The binder covers a patch of a Pseudomonas DUF4440 domain-containing protein where the N-terminal helix lies beside a strand and the loop leading into it. The surface mixes hydrophobic side chains with charges of both signs.

Target sequence: MSMQMKARIRELEARLHQREVQLDESILRALLAEGFVEFGASGQVWTKTDVITGLQNEAFVARTIHDFELRELAADIVLATYRCGSSSADGVVSFSLRSSIWRKHLDDWQMVFHQGTKIPSLL

Starting nanobody (VHH): QVQLQESGGGLVQAGGSLRLSCAASGTDLIIKEMGWYRQAPGKEREFVAAIKRDGVIDYADSVKGRFTISRDNAKNTVYLQMNSLKPEDTAVYYCAVDVFNLRTMLDRLYWGQGTQVTVSS

Computed backbone of the complex, before any changes:
Amino acid sequence: MSMQMKARIRELEARLHQREVQLDESILRALLAEGFVEFGASGQVWTKTDVITGLQNEAFVARTIHDFELRELAADIVLATYRCGSSSADGVVSFSLRSSIWRKHLDDWQMVFHQGTKIPSLL
Amino acid sequence: QVQLQESGGGLVQAGGSLRLSCAASGTDLIIKEMGWYRQAPGKEREFVAAIKRDGVIDYADSVKGRFTISRDNAKNTVYLQMNSLKPEDTAVYYCAVDVFNLRTMLDRLYWGQGTQVTVSS
Repeated sequence: MSMQMKARIRELEARLHQREVQLDESILRALLAEGFVEFGASGQVWTKTDVITGLQNEAFVARTIHDFELRELAADIVLATYRCGSSSADGVVSFSLRSSIWRKHLDDWQMVFHQGTKIPSLL
Repeated sequence: QVQLQESGGGLVQAGGSLRLSCAASGTDLIIKEMGWYRQAPGKEREFVAAIKRDGVIDYADSVKGRFTISRDNAKNTVYLQMNSLKPEDTAVYYCAVDVFNLRTMLDRLYWGQGTQVTVSS
């Protein structure tokens, strides 16, 4: 797996945190696989349709990616892991651990799974 | 921990040349691939060139024939020779290094702080 492909997957992960992408259903449908499932950091389960609908109706939360790492699990299947900072309106930053599974589809990548796990704020 | 030291940028007239360098340092480094990305104002960061430890090279189409990437494995240093520079090559150039962590079996990309390259007409 080339450095260019690893940089692309990080770029795609970052794009999913951008408000303009979160409000664009056509971009979300291209980035999320048909069987996409998310285990949210607060314990809820989101399907592809749930995520698309939810992002259009929820207030934006600014997020940052830290310690982004990758492992190729099989040909065209990649595990991405990172620590995610989430900023509230008052500037308080909370963190979660994130994992995503990306699968190559045609000439680009789709997210097939995402999980968040809250990190206690005592760090 | 990986630290990157970049050098070699500056101002040059169209048709001129510049050479960028990037040295990677740290303990217990396994560097798989080194390369360069660039970002012009208002544009997304784009791939320029990369070279693997075994010497396999990849270039963006826009720089083929004008830019040459090379690597000194003993010094963990990558070089980008940029010839026949054009105003559209004006950008901040970022060193990129792909490092393998033997403990976790994970790869991590490290980015330099960026080096300004300005090509005037």

Residues are numbered sequentially along each chain, with no antibody numbering scheme. The target's helix presents Met3, Gln4, Lys6 and Ala7, its loop Asp67, and its strand Glu69, Leu70 and Arg71. The nanobody meets them mainly through CDR3, with help from CDR1, CDR2 and the framework.

All structures here are computed, as is every verdict on whether binding rises, falls or holds. Each variant is built on and compared with the working design, the best one so far.

## Asp107 to serine

The substitution p.Asp107Ser alters a CDR3 residue that packs against the target's Lys6, forms a salt bridge with it, and shares a backbone hydrogen bond with Leu70. By the model, the variant is far less likely to bind, and it is set aside. No reliable pose emerges. Serine keeps the backbone groups but is short and neutral, which suggests that the side chain's pairing with Lys6 matters.

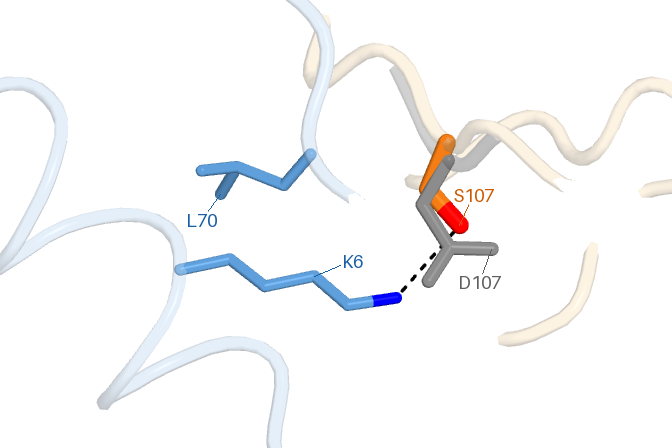
The site of p.Asp107Ser with target Lys6 and Leu70, showing the old side chain in gray, the new one in orange and target residues in blue. In every panel, a dashed line is a polar contact in that particular model; only those that persist from model to model count as bonds in the text.

## Ile57 to proline

In CDR2, p.Ile57Pro replaces a residue with no steady target contact. The model rates this variant more likely to bind, and it becomes the working design. Proline makes no steady contact either, but in CDR3, Asn101 and Thr104 gain hydrogen bonds to the target's Glu69, and Thr104 also packs against it. Proline restricts the backbone and may act indirectly, though the contacts do not show how.

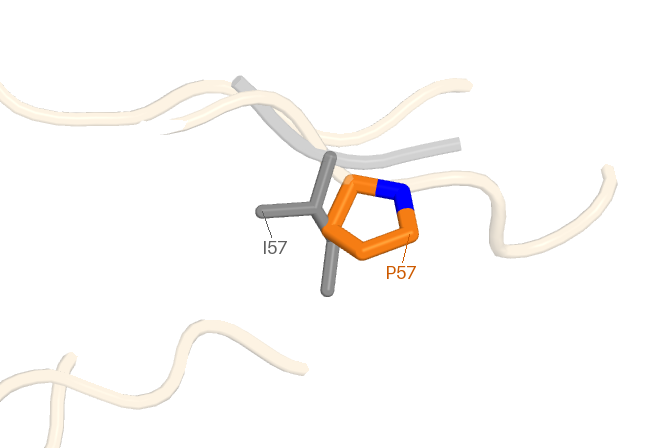
The site of p.Ile57Pro, with no target residue near enough to draw.

## Gly35 to methionine

Gly35 of CDR1 only grazes the target's Met3, and p.Gly35Met gives it a long, flexible side chain. Binding becomes much less likely in the model, so glycine stays. The complex has no dependable arrangement, possibly because the added atoms take up space that Met3 needs.

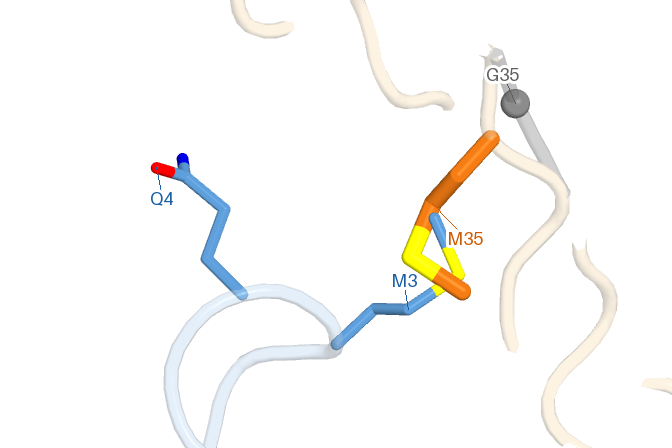
The p.Gly35Met variant laid onto the earlier pose, with target Met3 and Gln4.

## Asp98 to tyrosine

The substitution p.Asp98Tyr changes a CDR3 residue that lies against the target's Met3 and Lys6 and forms a salt bridge with the lysine. The variant is predicted to be far less likely to bind and is dropped. The model cannot place it with confidence. Tyrosine removes the charge and adds a large ring, and either could be responsible.

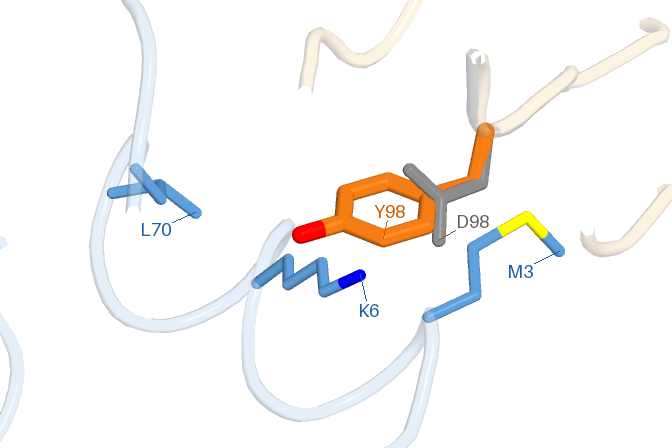
The p.Asp98Tyr variant laid onto the earlier pose, with target Met3, Lys6 and Leu70.

## Arg108 to methionine

Arg108 in CDR3 forms a salt bridge with the target's Asp67 and rests against Glu69. With p.Arg108Met, the modelled likelihood of binding falls sharply, and arginine is retained. The variant finds no convincing pose. Methionine offers a long chain for packing but no positive charge, which this acidic stretch probably calls for.

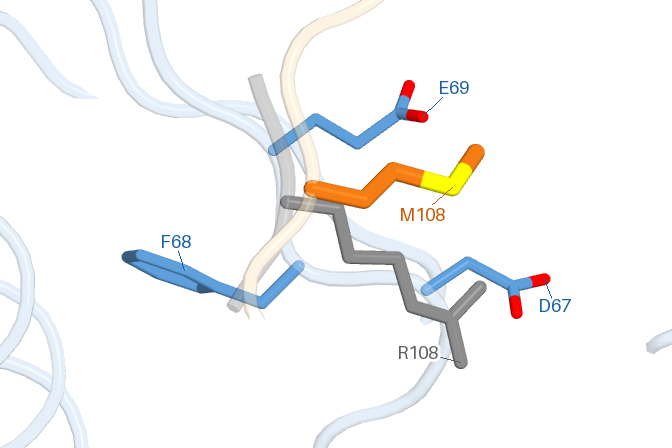
The p.Arg108Met variant laid onto the earlier pose, with target Asp67, Phe68 and Glu69.

## Asn101 to glutamine

The substitution p.Asn101Gln adds one methylene to a CDR3 side chain that hydrogen bonds to the target's Glu69. The model finds the variant much less likely to bind, so it is not kept. Its placement is uncertain. Since the amide survives, the extra length may disturb the local geometry or the shape of the loop.

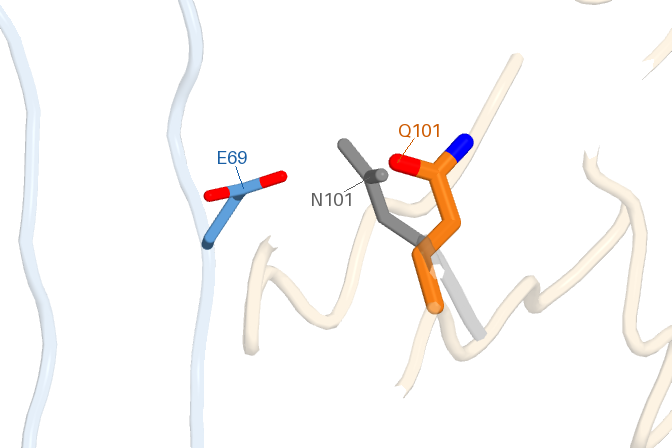
The p.Asn101Gln variant laid onto the earlier pose, with target Glu69.

## Asp107 to asparagine

With p.Asp107Asn, an amide replaces the CDR3 carboxylate that pairs with the target's Lys6, next to the backbone bond to Leu70. This variant is far less likely to bind, by the model, and aspartate stays. There is no trustworthy pose. Asparagine nearly matches aspartate in size, so together with serine it points to the negative charge as the important feature.

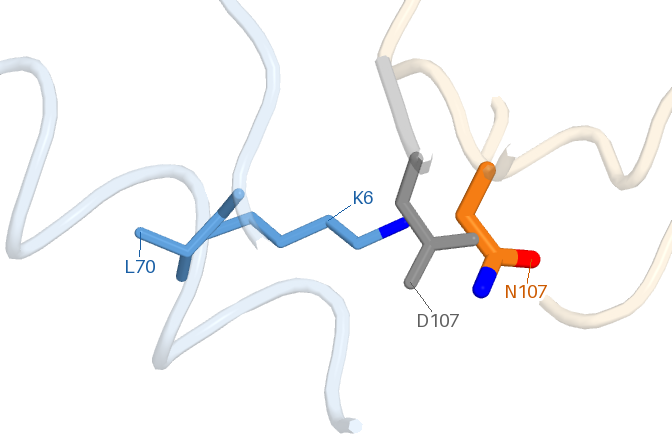
The site of p.Asp107Asn with target Lys6 and Leu70.

## Asp98 to glycine

The substitution p.Asp98Gly removes the CDR3 side chain that touches the target's Met3 and pairs with Lys6. The predicted chance of binding drops steeply, and the working design stands. No pose is well supported. Glycine may loosen the loop, but it cannot crowd the target, so bulk alone does not explain both this result and tyrosine's.

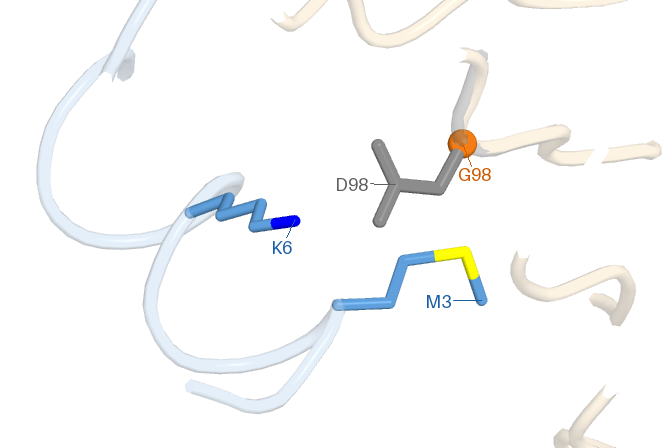
The p.Asp98Gly variant laid onto the earlier pose, with target Met3 and Lys6.

## Ala96 to tyrosine

Ala96, at the base of CDR3, packs against the target's Met3, and p.Ala96Tyr swaps its methyl group for an aromatic side chain. The model makes binding far less likely, so alanine remains. The variant does not settle clearly on the target. A methyl already reaches Met3, which suggests there is little room for a ring.

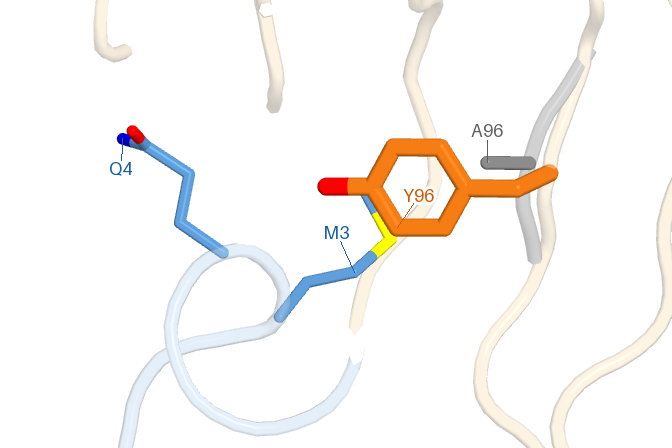
The p.Ala96Tyr variant laid onto the earlier pose, with target Met3 and Gln4.

## Gly35 to phenylalanine

The substitution p.Gly35Phe puts a rigid ring where CDR1 lightly brushes the target's Met3. By the model, the variant is much less likely to bind, and it is discarded. It lacks a reliable pose, as the methionine variant does. Crowding would explain both, even though these side chains are chemically suited to packing against Met3.

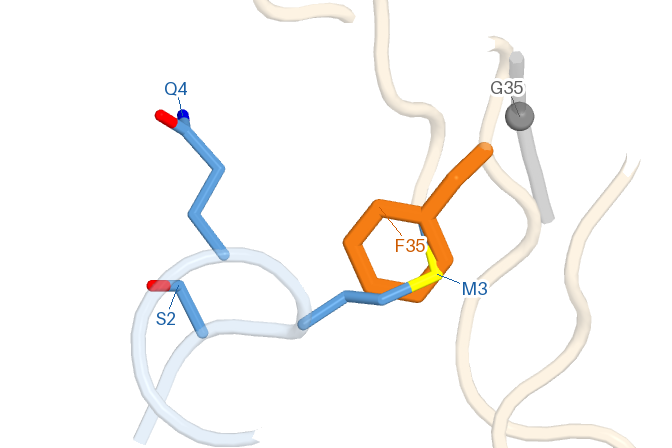
The p.Gly35Phe variant laid onto the earlier pose, with target Ser2, Met3 and Gln4.

## Asp98 to valine

In p.Asp98Val, a branched hydrophobic residue of similar size replaces the aspartate that packs against the target's Met3 and pairs with Lys6. Binding is far less likely according to the model, and Asp98 is kept. No clear binding arrangement appears. Large, minimal and medium replacements share this outcome and all lack the charge, making the lost salt bridge the simplest explanation.

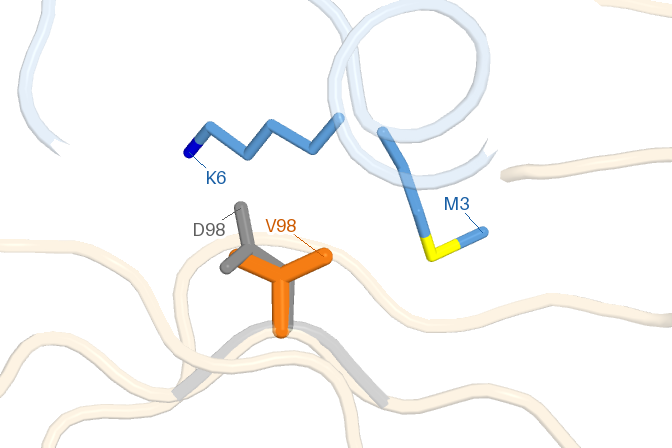
The p.Asp98Val variant laid onto the earlier pose, with target Met3 and Lys6.

## Leu106 to phenylalanine

In the working design, Leu106 of CDR3 lies against the target's Glu69, Leu70 and Arg71, and p.Leu106Phe enlarges it. The variant is more likely to bind, by the model, and is carried forward. Phenylalanine keeps those contacts and also reaches the strand residues Leu79 and Thr81, so broader packing is the probable benefit. The hydrogen bond from Asn101 to Glu69 disappears, suggesting that its loss alone does not explain the p.Asn101Gln result.

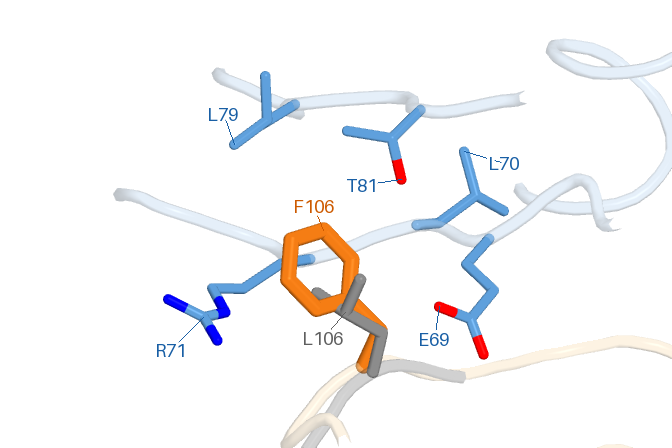
The site of p.Leu106Phe with target Glu69, Leu70, Arg71, Leu79 and Thr81.

## Leu109 to isoleucine

The substitution p.Leu109Ile moves the branch point of a CDR3 side chain that packs against the target's Met3, Lys6 and Ala7. The model judges binding more likely, and this becomes the working design. Isoleucine touches the same residues. Elsewhere, the binder's Met105 gains packing against Arg71, while its Asp58 loses a hydrogen bond to Gln4. Branching nearer the backbone may adjust how CDR3 sits, but the contacts leave the cause open.

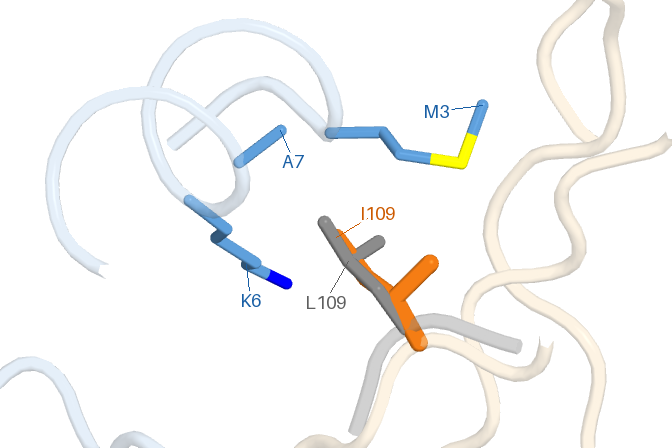
The site of p.Leu109Ile with target Met3, Lys6 and Ala7.

## Arg53 to lysine

Arg53 in CDR2 has no lasting contact with the target, and p.Arg53Lys preserves its positive charge. The variant is about as likely to bind, by the model, so the working design is unchanged. Lysine also stays clear of the target, consistent with a conservative exchange outside the interface.

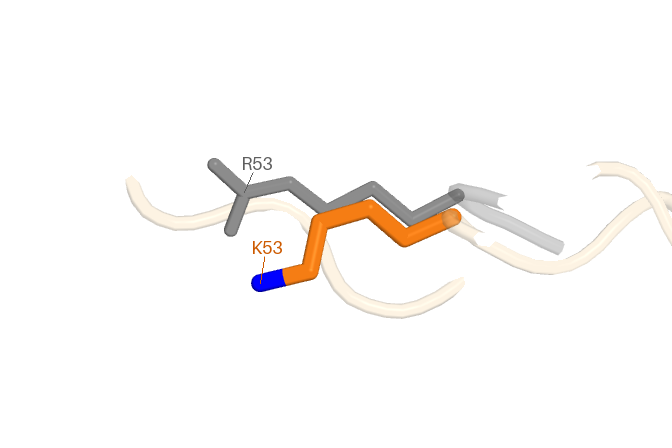
The site of p.Arg53Lys, with no target residue near enough to draw.

## Gly35 to tryptophan

The substitution p.Gly35Trp places the largest side chain where CDR1 only just meets the target's Met3. The model rates the variant far less likely to bind, and glycine is retained. No credible pose results. As with methionine and phenylalanine, lack of space is the likely reason, although small replacements are untested.

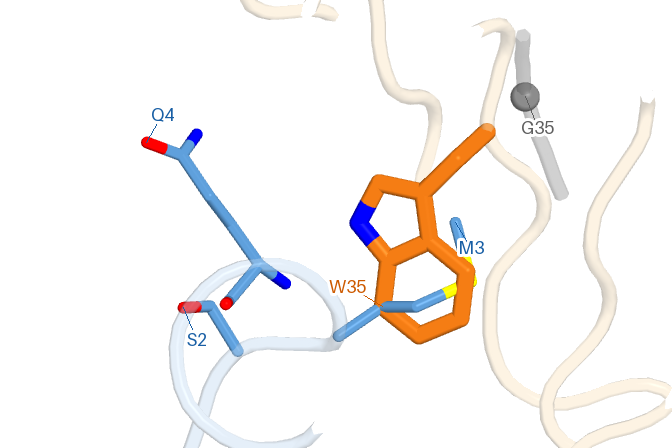
The p.Gly35Trp variant laid onto the earlier pose, with target Ser2, Met3 and Gln4.

## The resulting design

The best design overall is p.Ile57Pro + p.Leu106Phe + p.Leu109Ile. By the model, it is far more likely to bind than the starting nanobody, and its interface is predicted with confidence.

Final sequence: QVQLQESGGGLVQAGGSLRLSCAASGTDLIIKEMGWYRQAPGKEREFVAAIKRDGVPDYADSVKGRFTISRDNAKNTVYLQMNSLKPEDTAVYYCAVDVFNLRTMFDRIYWGQGTQVTVSS

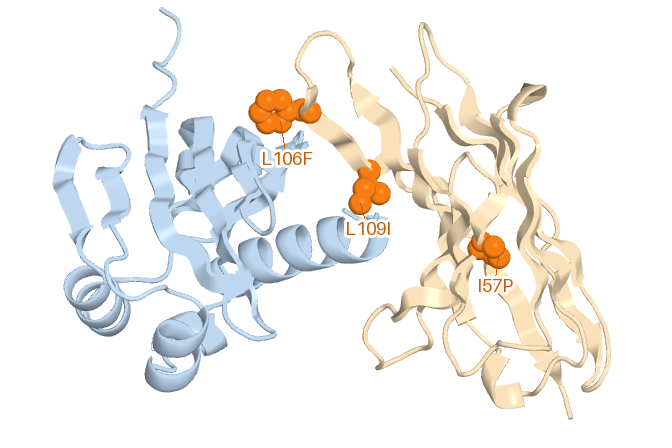
The whole final complex, with the target in pale blue, the binder in pale orange and the side chains that differ from the start as orange spheres.

## What the target wants

The predictions favor a binder that complements the target's charges: aspartates at 98 and 107 for Lys6, and arginine at 108 for Asp67. Position 107 also ties the binder's backbone to the target's Leu70. Around the target's Met3, they favor keeping Gly35 and Ala96 small.

Hydrophobic packing is favored at 106, where phenylalanine extends to the target's Leu79 and Thr81, and at 109, where isoleucine covers Met3, Lys6 and Ala7. Proline at 57 appears to help indirectly. The binder's Glu33 and Phe47 also contact the helix, and its Lys32 and Glu44 sit near like charges on Lys6 and Glu11, but none of these four is tested.

The changes to avoid, as predicted, are neutralizing 98, 107 or 108, adding bulk at 35 or 96, and lengthening Asn101 to glutamine.